# Refining a nanobody against a tail assembly chaperone

The target is a tail assembly chaperone, possibly just one domain of it, and the binder is a nanobody of 123 residues. Every structure and binding change described here comes from a model's predictions, not from experiment.

Target sequence: MSSKSIEDRKAALFARTSTPVLLQSAATLEALSSPTADQRMVRAWTFDEIERRVGKITLDEEPEFERVYDETDSYLAALVALRPQLAK

Starting nanobody: QVQLQESGGGLVQAGDSLRLSCAASGRISSLYDMGWFRQAPGKEREFVAASDYKPFYADSVKGRFTISRNNAKNTVYLQMNSLKPEDTAVYYCVAGFWGTLRGGDPNRPLQYWGQGTQVTVSS

Backbone model:
């Protein structure tokens, strides 16, 4: 199975999930303190899908991402700060 | 900020084992992955292993190296068995935001690097 086939399966898993619902799920997964193995996998795939939709944080964006992350203790909050369309 | 401290490097003979440790301190997020990259003399940094949602390994070390993590101590370990001279390198502990290590790209943003520990494998 090629890596493209795996990426296609990830995309299909989330194909009917709107970005707002995906972010809500990601927030729940981010907050877990003792995730099970399955929860860790779903969390990883969820964040992979978010990145696919909104693009990787770039080197130029890294300082602002880190600043917001330091203030909020949340990857998602920092991401939304850099991708304002997600706040809609 | 994240601070990483590697230990366990040294000089060993081919066929020997070593165990590297890396302790993370400062601010640690549940999204941080931890892992190892290495840089041999005259070569570019290369991925070794990541403790992500499951372990990920470079092909050159599969079956010989094992990564493990103690979340209570914020420590990652690299057990290196059946060492070969081509494993000689500076080994860097790396922490990163979710998804930044398992792809094997040492130049990806949101990665934080330790100072490295030397591993030398003589024949």
């Amino acid at each position: 199975m090629s890596s493209k086939s795996i990426e296609d399966r990830k995309a299909a898993l989330f194909a009917r999930t709107s970005t707002p619902v995906l972010l809500q799920s990601a927030a729940t997964l981010e907050a877990l303190s003792s995730p099970t193995a399955d929860q860790r996998m779903v969390r990883a795939w969820t964040f992979d899908e978010i990145e696919r939709r909104v693009g990787k944080i770039t080197l130029d964006e890294e300082p602002e991402f880190e600043r917001v992350y330091d203030e909020t203790d949340s990857y998602l909050a920092a991401l939304v700060a850099l991708r304002p369309q997600l706040a809609k | 900020q994240v601070q990483l401290q590697e230990s366990g490097g040294g000089l060993v003979q081919a066929g020997d084992s070593l165990r590297l440790s890396c302790a993370a301190s400062g601010r640690i997020s549940s999204l941080y992955d931890m892992g190892w990259f290495r840089q041999a003399p005259g070569k570019e940094r290369e991925f070794v292993a990541a403790s992500d949602y499951k372990p990920f390994y470079a092909d050159s070390v599969k079956g010989r190296f094992t990564i493990s993590r103690n979340n209570a101590k914020n420590t990652v370990y690299l057990q290196m068995n059946s060492l070969k001279p081509e494993d000689t390198a500076v080994y860097y502990c790396v922490a990163g935001f979710w998804g930044t290590l398992r792809g094997g790209d040492p130049n990806r943003p949101l990665q934080y690097w330790g100072q490295g520990t030397q591993v030398t494998v003589s024949s």

Residues are numbered sequentially along each chain, without an antibody numbering scheme.

The nanobody meets a largely helical surface with all three binding loops. In CDR1, R27 forms salt bridges with target D70 and D73, S29 hydrogen-bonds to target Y69, and L31 rests against target E30 and Y75. In CDR2, Y53 lies across target R40, M41, A44 and W45.

CDR3 supplies the rest. Its F97 meets target F65, Y69 and Y75, while W98 meets target R43 and F47. Its R102 and R108 pair with target D48 and E51, respectively, and P109, L110 and Y112 follow the target from I57 to E66.

Each variant is made from the running best and compared with it. All changes are in the nanobody.

## 1. W98L

W98, in CDR3, sets its large indole ring against target R43 and F47. The predicted outcome of W98L is a gain in binding to the target.

Leucine keeps both contacts, and CDR1 gains some: S30 hydrogen-bonds to target R43, and L31 now leans on it too. The smaller hydrophobic side chain may leave room for CDR1 to settle around that arginine. W98L joins the running best.

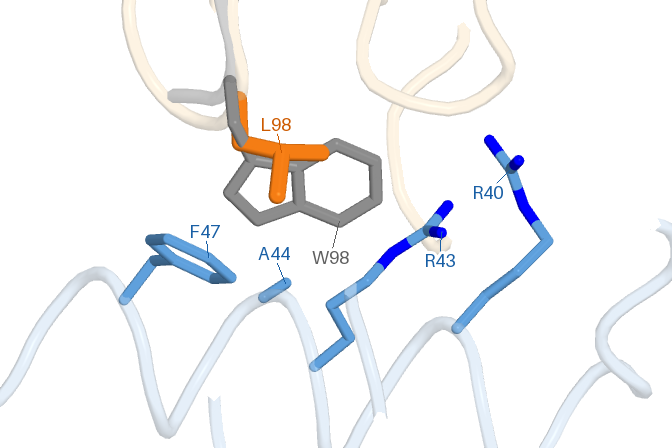
W98L beside target R40, R43, A44 and F47, with the old side chain in gray, the new one in orange and target residues in blue. Dashes in these pictures mark polar contacts in a single prediction; the description keeps to bonds found in a majority of the models.

## 2. D52Y

D52, in CDR2, only grazes target R40 and A44. D52Y likely disfavors complex formation, and strongly.

The tyrosine reaches target A44 and hydrogen-bonds to target D48, but the nanobody's L98 loses touch with target R43. The ring may crowd the interface, and the lost negative charge may have suited nearby target R40. New contacts alone do not make a better design, and D52 stays.

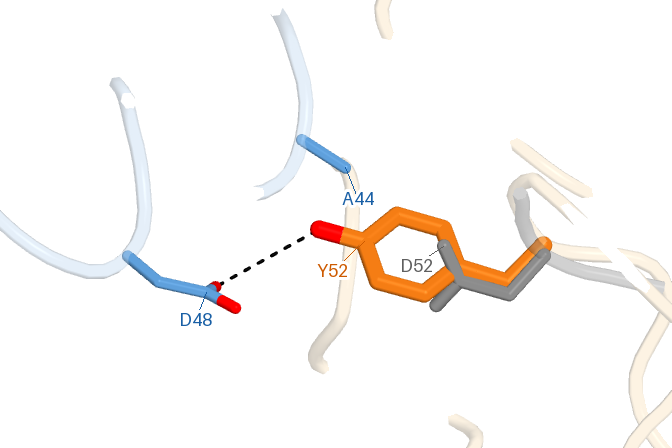
D52Y with target A44 and D48.

## 3. Y53L

In the running best, Y53 of CDR2 covers target M41, A44 and W45 and hydrogen-bonds to W45. Under Y53L, predicted affinity for the target goes down sharply.

The model cannot place this variant reliably, so there are no new contacts to read. Leucine is hydrophobic but lacks both the flat ring and the hydroxyl, which suggests that this patch needs more than a greasy side chain. Y53 is kept.

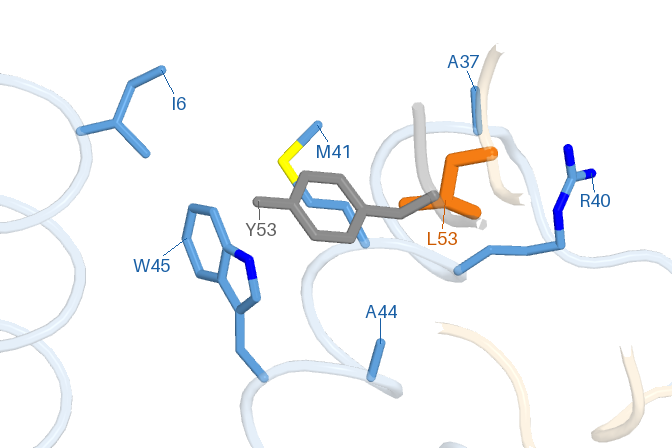
Y53L with target I6, A37, R40, M41, A44 and W45.

## 4. S29L

S29, in CDR1, makes a hydrogen bond to target Y69. The computed outcome of S29L is a large loss of binding to the target.

Leucine touches Y69, but its side chain cannot hydrogen-bond. Elsewhere, S30 loses a hydrogen bond to target R43, while R27 and Y112 lose their packing against target D70 and E66. A bulky nonpolar group probably fits poorly where a polar one served. The change is dropped.

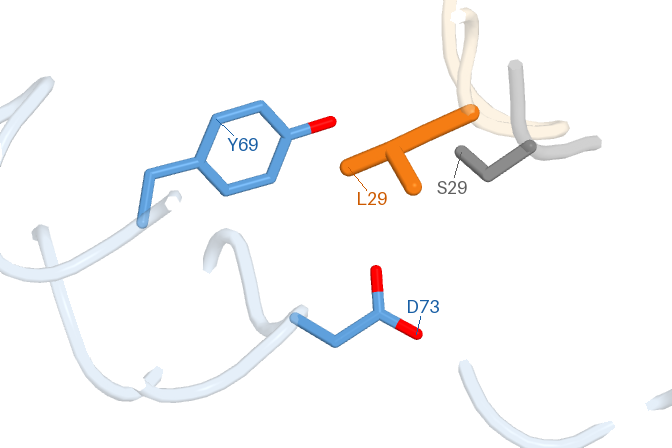
S29L with target Y69 and D73.

## 5. Y112S

Y112, at the end of CDR3, lies against target E66 and hydrogen-bonds to it. Y112S likely leaves complex formation essentially unaffected.

Serine makes no lasting contact with the target, so the tyrosine's interactions appear to contribute little. An exposed glutamate may be served about as well by water. With nothing gained, the running best keeps Y112.

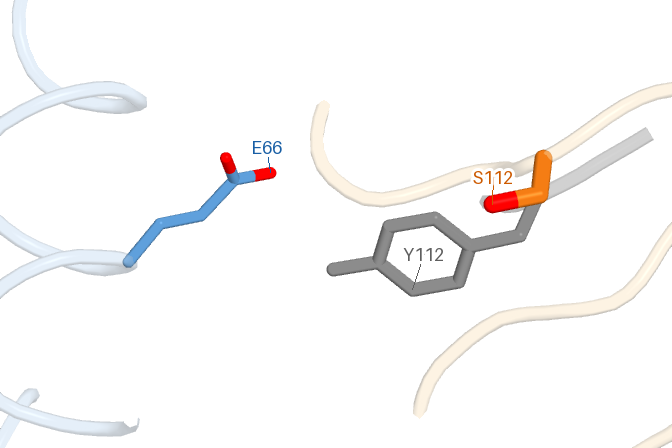
Y112S with target E66.

## 6. R27S + F97L + P109K

R27 of CDR1 forms salt bridges with target D70 and D73. In CDR3, F97 sits against target F65, Y69 and Y75, and P109 against target T58, L59 and E62. Under R27S + F97L + P109K, modelled affinity goes down steeply.

S27 lets go of the target, L97 retains only Y69, and K109 offers just a backbone hydrogen bond to E62. The nanobody's R108 also loses its salt bridge with target E51. A few new contacts from S30 and L98 evidently do not compensate. The three changes came together, so the loss cannot be assigned to any one, and none is kept.

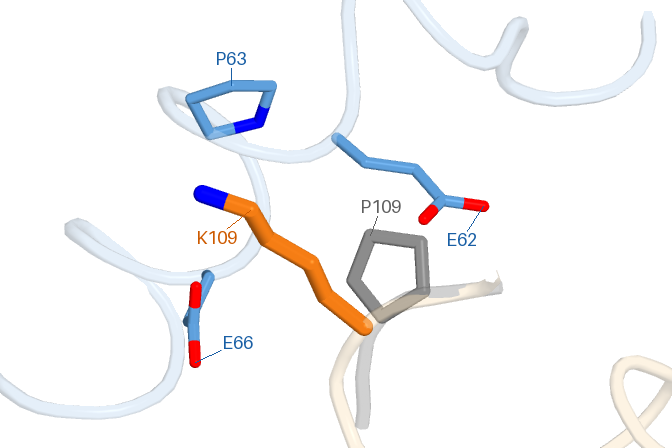
P109K with target E62, P63 and E66, the old binder laid onto the new pose.

## 7. R102L

R102, in CDR3, forms a salt bridge with target D48, though it also lies near the like charge of target K10. The predicted outcome of R102L is a loss of binding.

Leucine finds no stable partner, and the nanobody shifts on the target. R27 loses its hold on target D70, and Y53 leaves target A44. The salt bridge seems to help fix the orientation, outweighing any repulsion from K10. R102 stays.

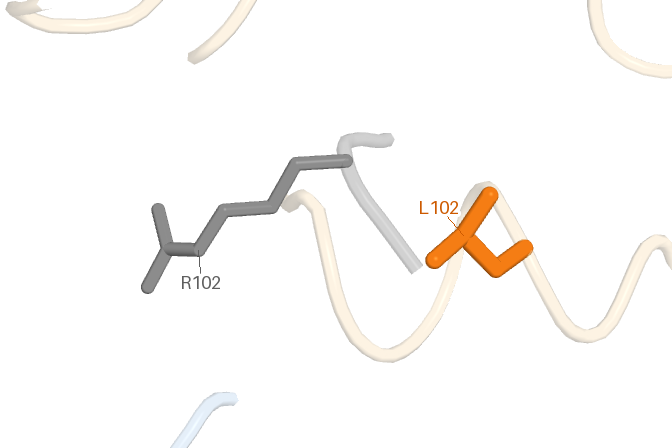
R102L, the old binder laid onto the new pose, with no target residue close enough to be drawn.

## 8. Y53S

This change returns to the CDR2 tyrosine that covers target M41, A44 and W45. Y53S likely disfavors complex formation by a wide margin.

No dependable binding arrangement emerges. Serine has a hydroxyl but little reach or surface, whereas leucine had hydrophobic bulk but no ring or hydroxyl. Together, the two variants suggest that the broad aromatic side chain matters here, and Y53 remains.

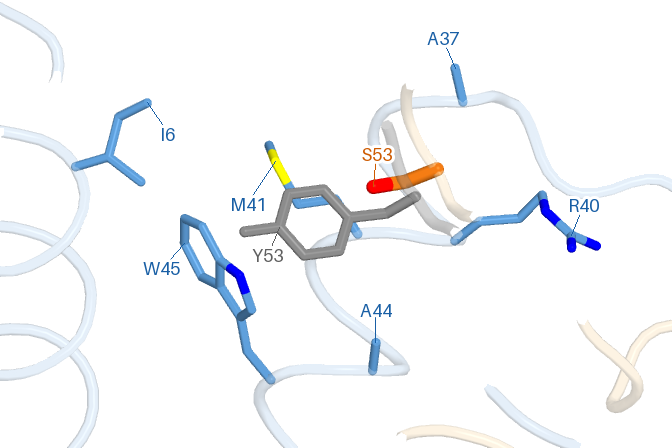
Y53S with target I6, A37, R40, M41, A44 and W45.

## 9. P109A

P109, in CDR3, rests against target T58, L59 and E62, where a loop runs into a helix. Under P109A, predicted affinity for the target goes up.

Alanine keeps all three contacts and adds target I57. Its methyl group may nestle more closely than the proline ring, and a less constrained backbone could help CDR3 adjust. The running best now carries W98L + P109A.

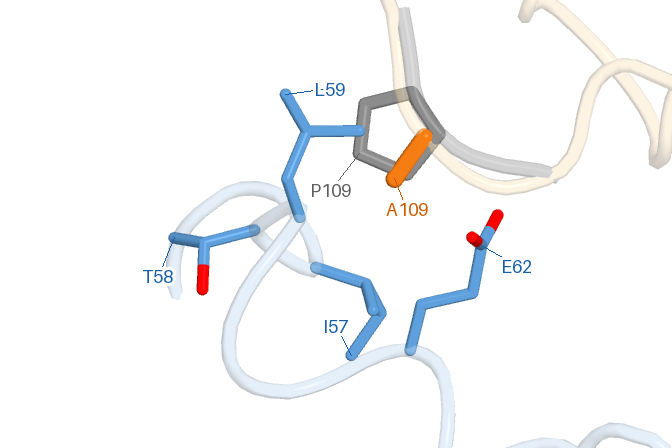
P109A with target I57, T58, L59 and E62.

## 10. G103H

G103, in CDR3, has no consistent contact with the target. The modelled outcome of G103H is a loss of binding.

Histidine adds a hydrogen bond to target D48, the partner of the nanobody's R102, so the contacts do not explain the decline. One possibility is that the loop pays a price for giving up glycine's flexibility. This variant is set aside.

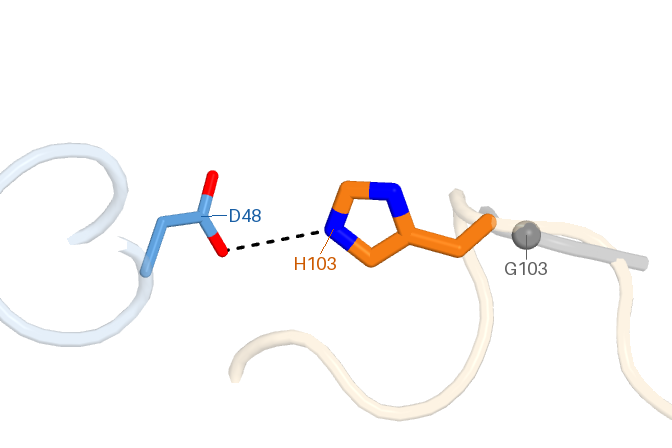
G103H with target D48.

## 11. R102S

R102 still bridges to target D48, close to target K10. R102S likely disfavors complex formation heavily.

The model finds no convincing way to seat the variant. Serine is polar, but short and uncharged. Since leucine also fared worse, the simplest inference is that this position needs arginine's reach and positive charge to engage D48. R102 is retained.

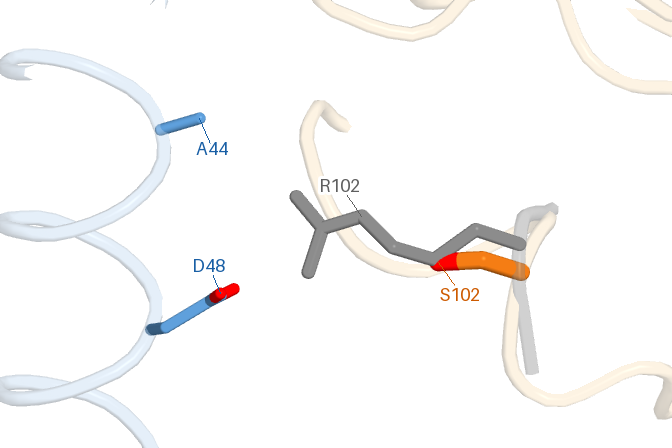
R102S with target A44 and D48, the variant laid onto the earlier design's pose.

## 12. L98W

L98 touches target R43 and F47, and this change restores the original tryptophan, now alongside A109. Under L98W, computed affinity goes down markedly.

Tryptophan touches the same two residues, so the list of contacts does not account for the difference. Still, leucine has now come out ahead with either proline or alanine at position 109, which suggests that its size suits the site better. L98 stays.

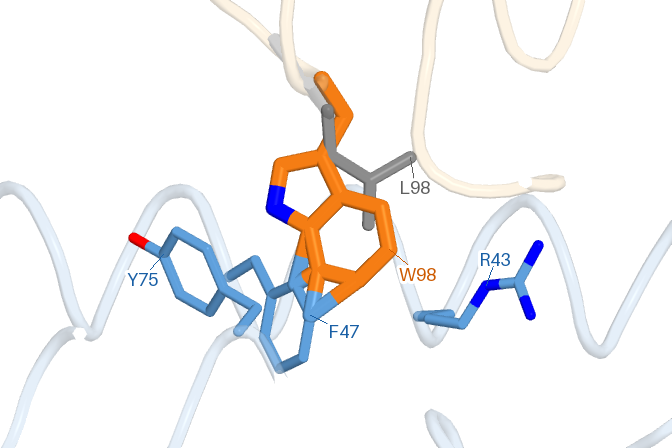
L98W with target R43, F47 and Y75.

## 13. R108Y

R108, in CDR3, forms a salt bridge with target E51 and lies against target K56, despite their like charges. The predicted outcome of R108Y is a severe loss of binding.

The variant's position on the target becomes uncertain. Tyrosine removes any repulsion from K56 but cannot form the salt bridge, and its rigid ring may fit poorly. As at position 102, pairing with an acid seems worth the nearby lysine. R108 is kept.

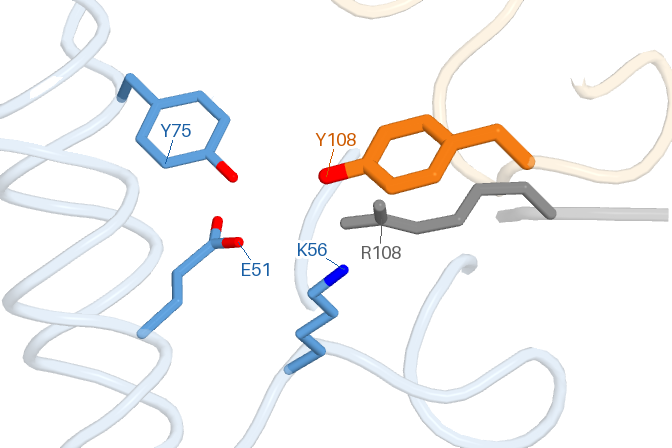
R108Y with target E51, K56 and Y75.

## 14. A109K

A109 sits among target I57, T58, L59 and E62. A109K likely disfavors complex formation to a large degree.

Lysine might seem a natural partner for E62, yet the model yields no trustworthy complex. A long, charged side chain probably cannot fit this close, partly hydrophobic site. Lysine here may also have contributed to the loss in variant 6. A109 remains.

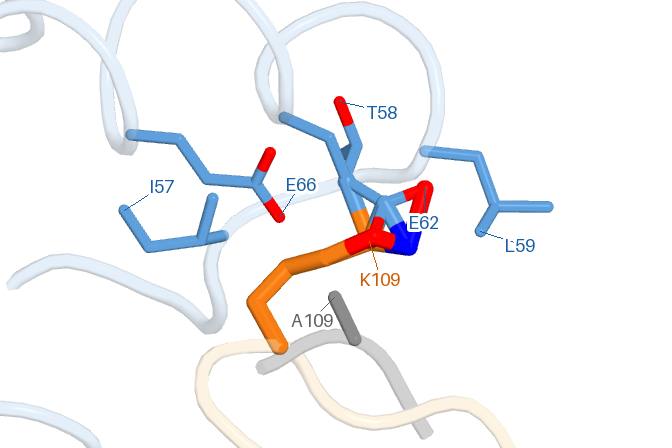
A109K with target I57, T58, L59, E62 and E66.

## 15. A109G

This change removes the methyl group that A109 presents to target I57, T58, L59 and E62. Under A109G, predicted affinity goes down.

Glycine only brushes I57, L59 and E62, and it may also loosen the loop. With proline, lysine and glycine all behind alanine, the site appears to prefer a small side chain that still fills the space. The running best is unchanged.

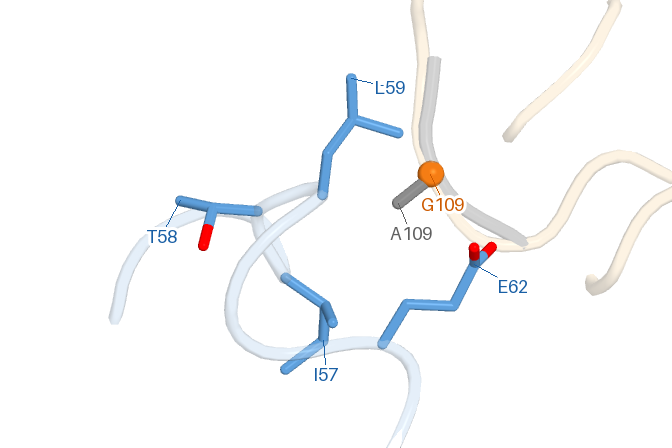
A109G with target I57, T58, L59 and E62.

## 16. S29N + G96A + G103H

In the running best, S29 of CDR1 makes only glancing contact with target Y69, and neither G96 nor G103 of CDR3 holds onto the target. The predicted outcome of S29N + G96A + G103H is a gain in binding.

N29 hydrogen-bonds to target Y69 and H103 to target D48, while A96 makes no regular contact. Elsewhere, the nanobody's D33 gains a salt bridge with target R40, and L98 reaches target Y75. Against that, framework R69 comes near the like charge of target R40, CDR1 loses some contacts with target R43, and Y53 leaves target W45.

Asparagine may offer the polar reach that Y69 suits, and alanine may steady CDR3, but neither was tested alone. G103H alone was unfavorable, so the credit belongs to the combination. All three changes enter the running best.

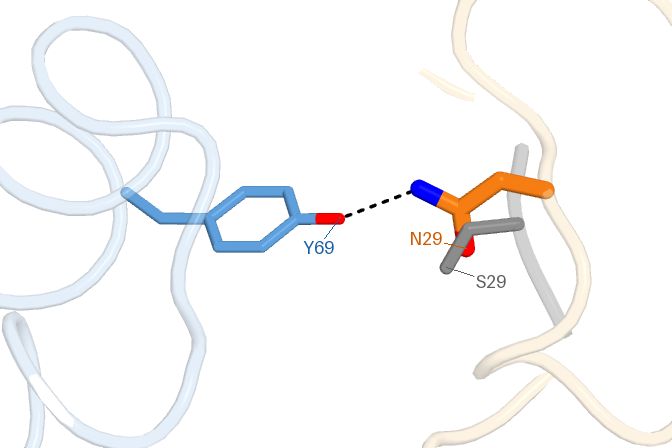
S29N with target Y69.

## 17. H103P

H103 now hydrogen-bonds to target D48. H103P likely disfavors complex formation considerably.

The model no longer settles on a credible placement. Proline cannot make that hydrogen bond, and it restricts the backbone right beside the nanobody's R102. Because glycine worked here without the bond, distortion of the loop is the more plausible cause. H103 stays.

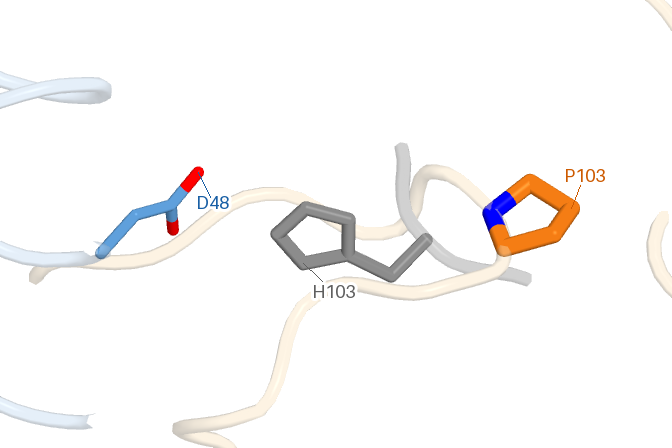
H103P with target D48, the variant laid onto the earlier design's pose.

## The resulting design

The best design overall is variant 16, which carries S29N + G96A + W98L + G103H + P109A. It is predicted to bind far better than the starting nanobody, and its interface is modelled with confidence.

Final nanobody: QVQLQESGGGLVQAGDSLRLSCAASGRINSLYDMGWFRQAPGKEREFVAASDYKPFYADSVKGRFTISRNNAKNTVYLQMNSLKPEDTAVYYCVAAFLGTLRHGDPNRALQYWGQGTQVTVSS

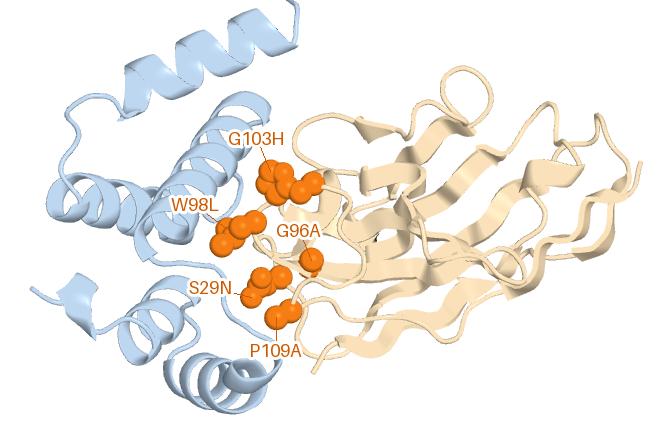
The whole final complex, with the target in pale blue, the binder in pale orange and the side chains that differ from the start as orange spheres.

## What this target wants from a binder

The predictions favor arginines at binder positions 102 and 108, paired with target D48 and E51, and a tyrosine at 53 over target R40, M41 and A44. Every replacement tried at these positions weakened predicted binding.

At the other packing sites, size appears to matter. Leucine is preferred to tryptophan at binder position 98, against target R43 and F47. Alanine is the best residue tried at 109, against target I57, T58, L59 and E62. A polar side chain at 29 suits target Y69, and asparagine there is favored in combination with A96 and H103.

The binder's R27 and F97 seem worth keeping, though they were changed only as part of a group. Its L110 contacts target I57, E62 and F65 but was never varied, while Y112 appears to matter little.

The predictions argue against tyrosine at binder position 52, leucine at 29, proline at 103, and lysine or glycine at 109. They also caution against judging a change by its own new contacts, since an added hydrogen bond can accompany a poorer design.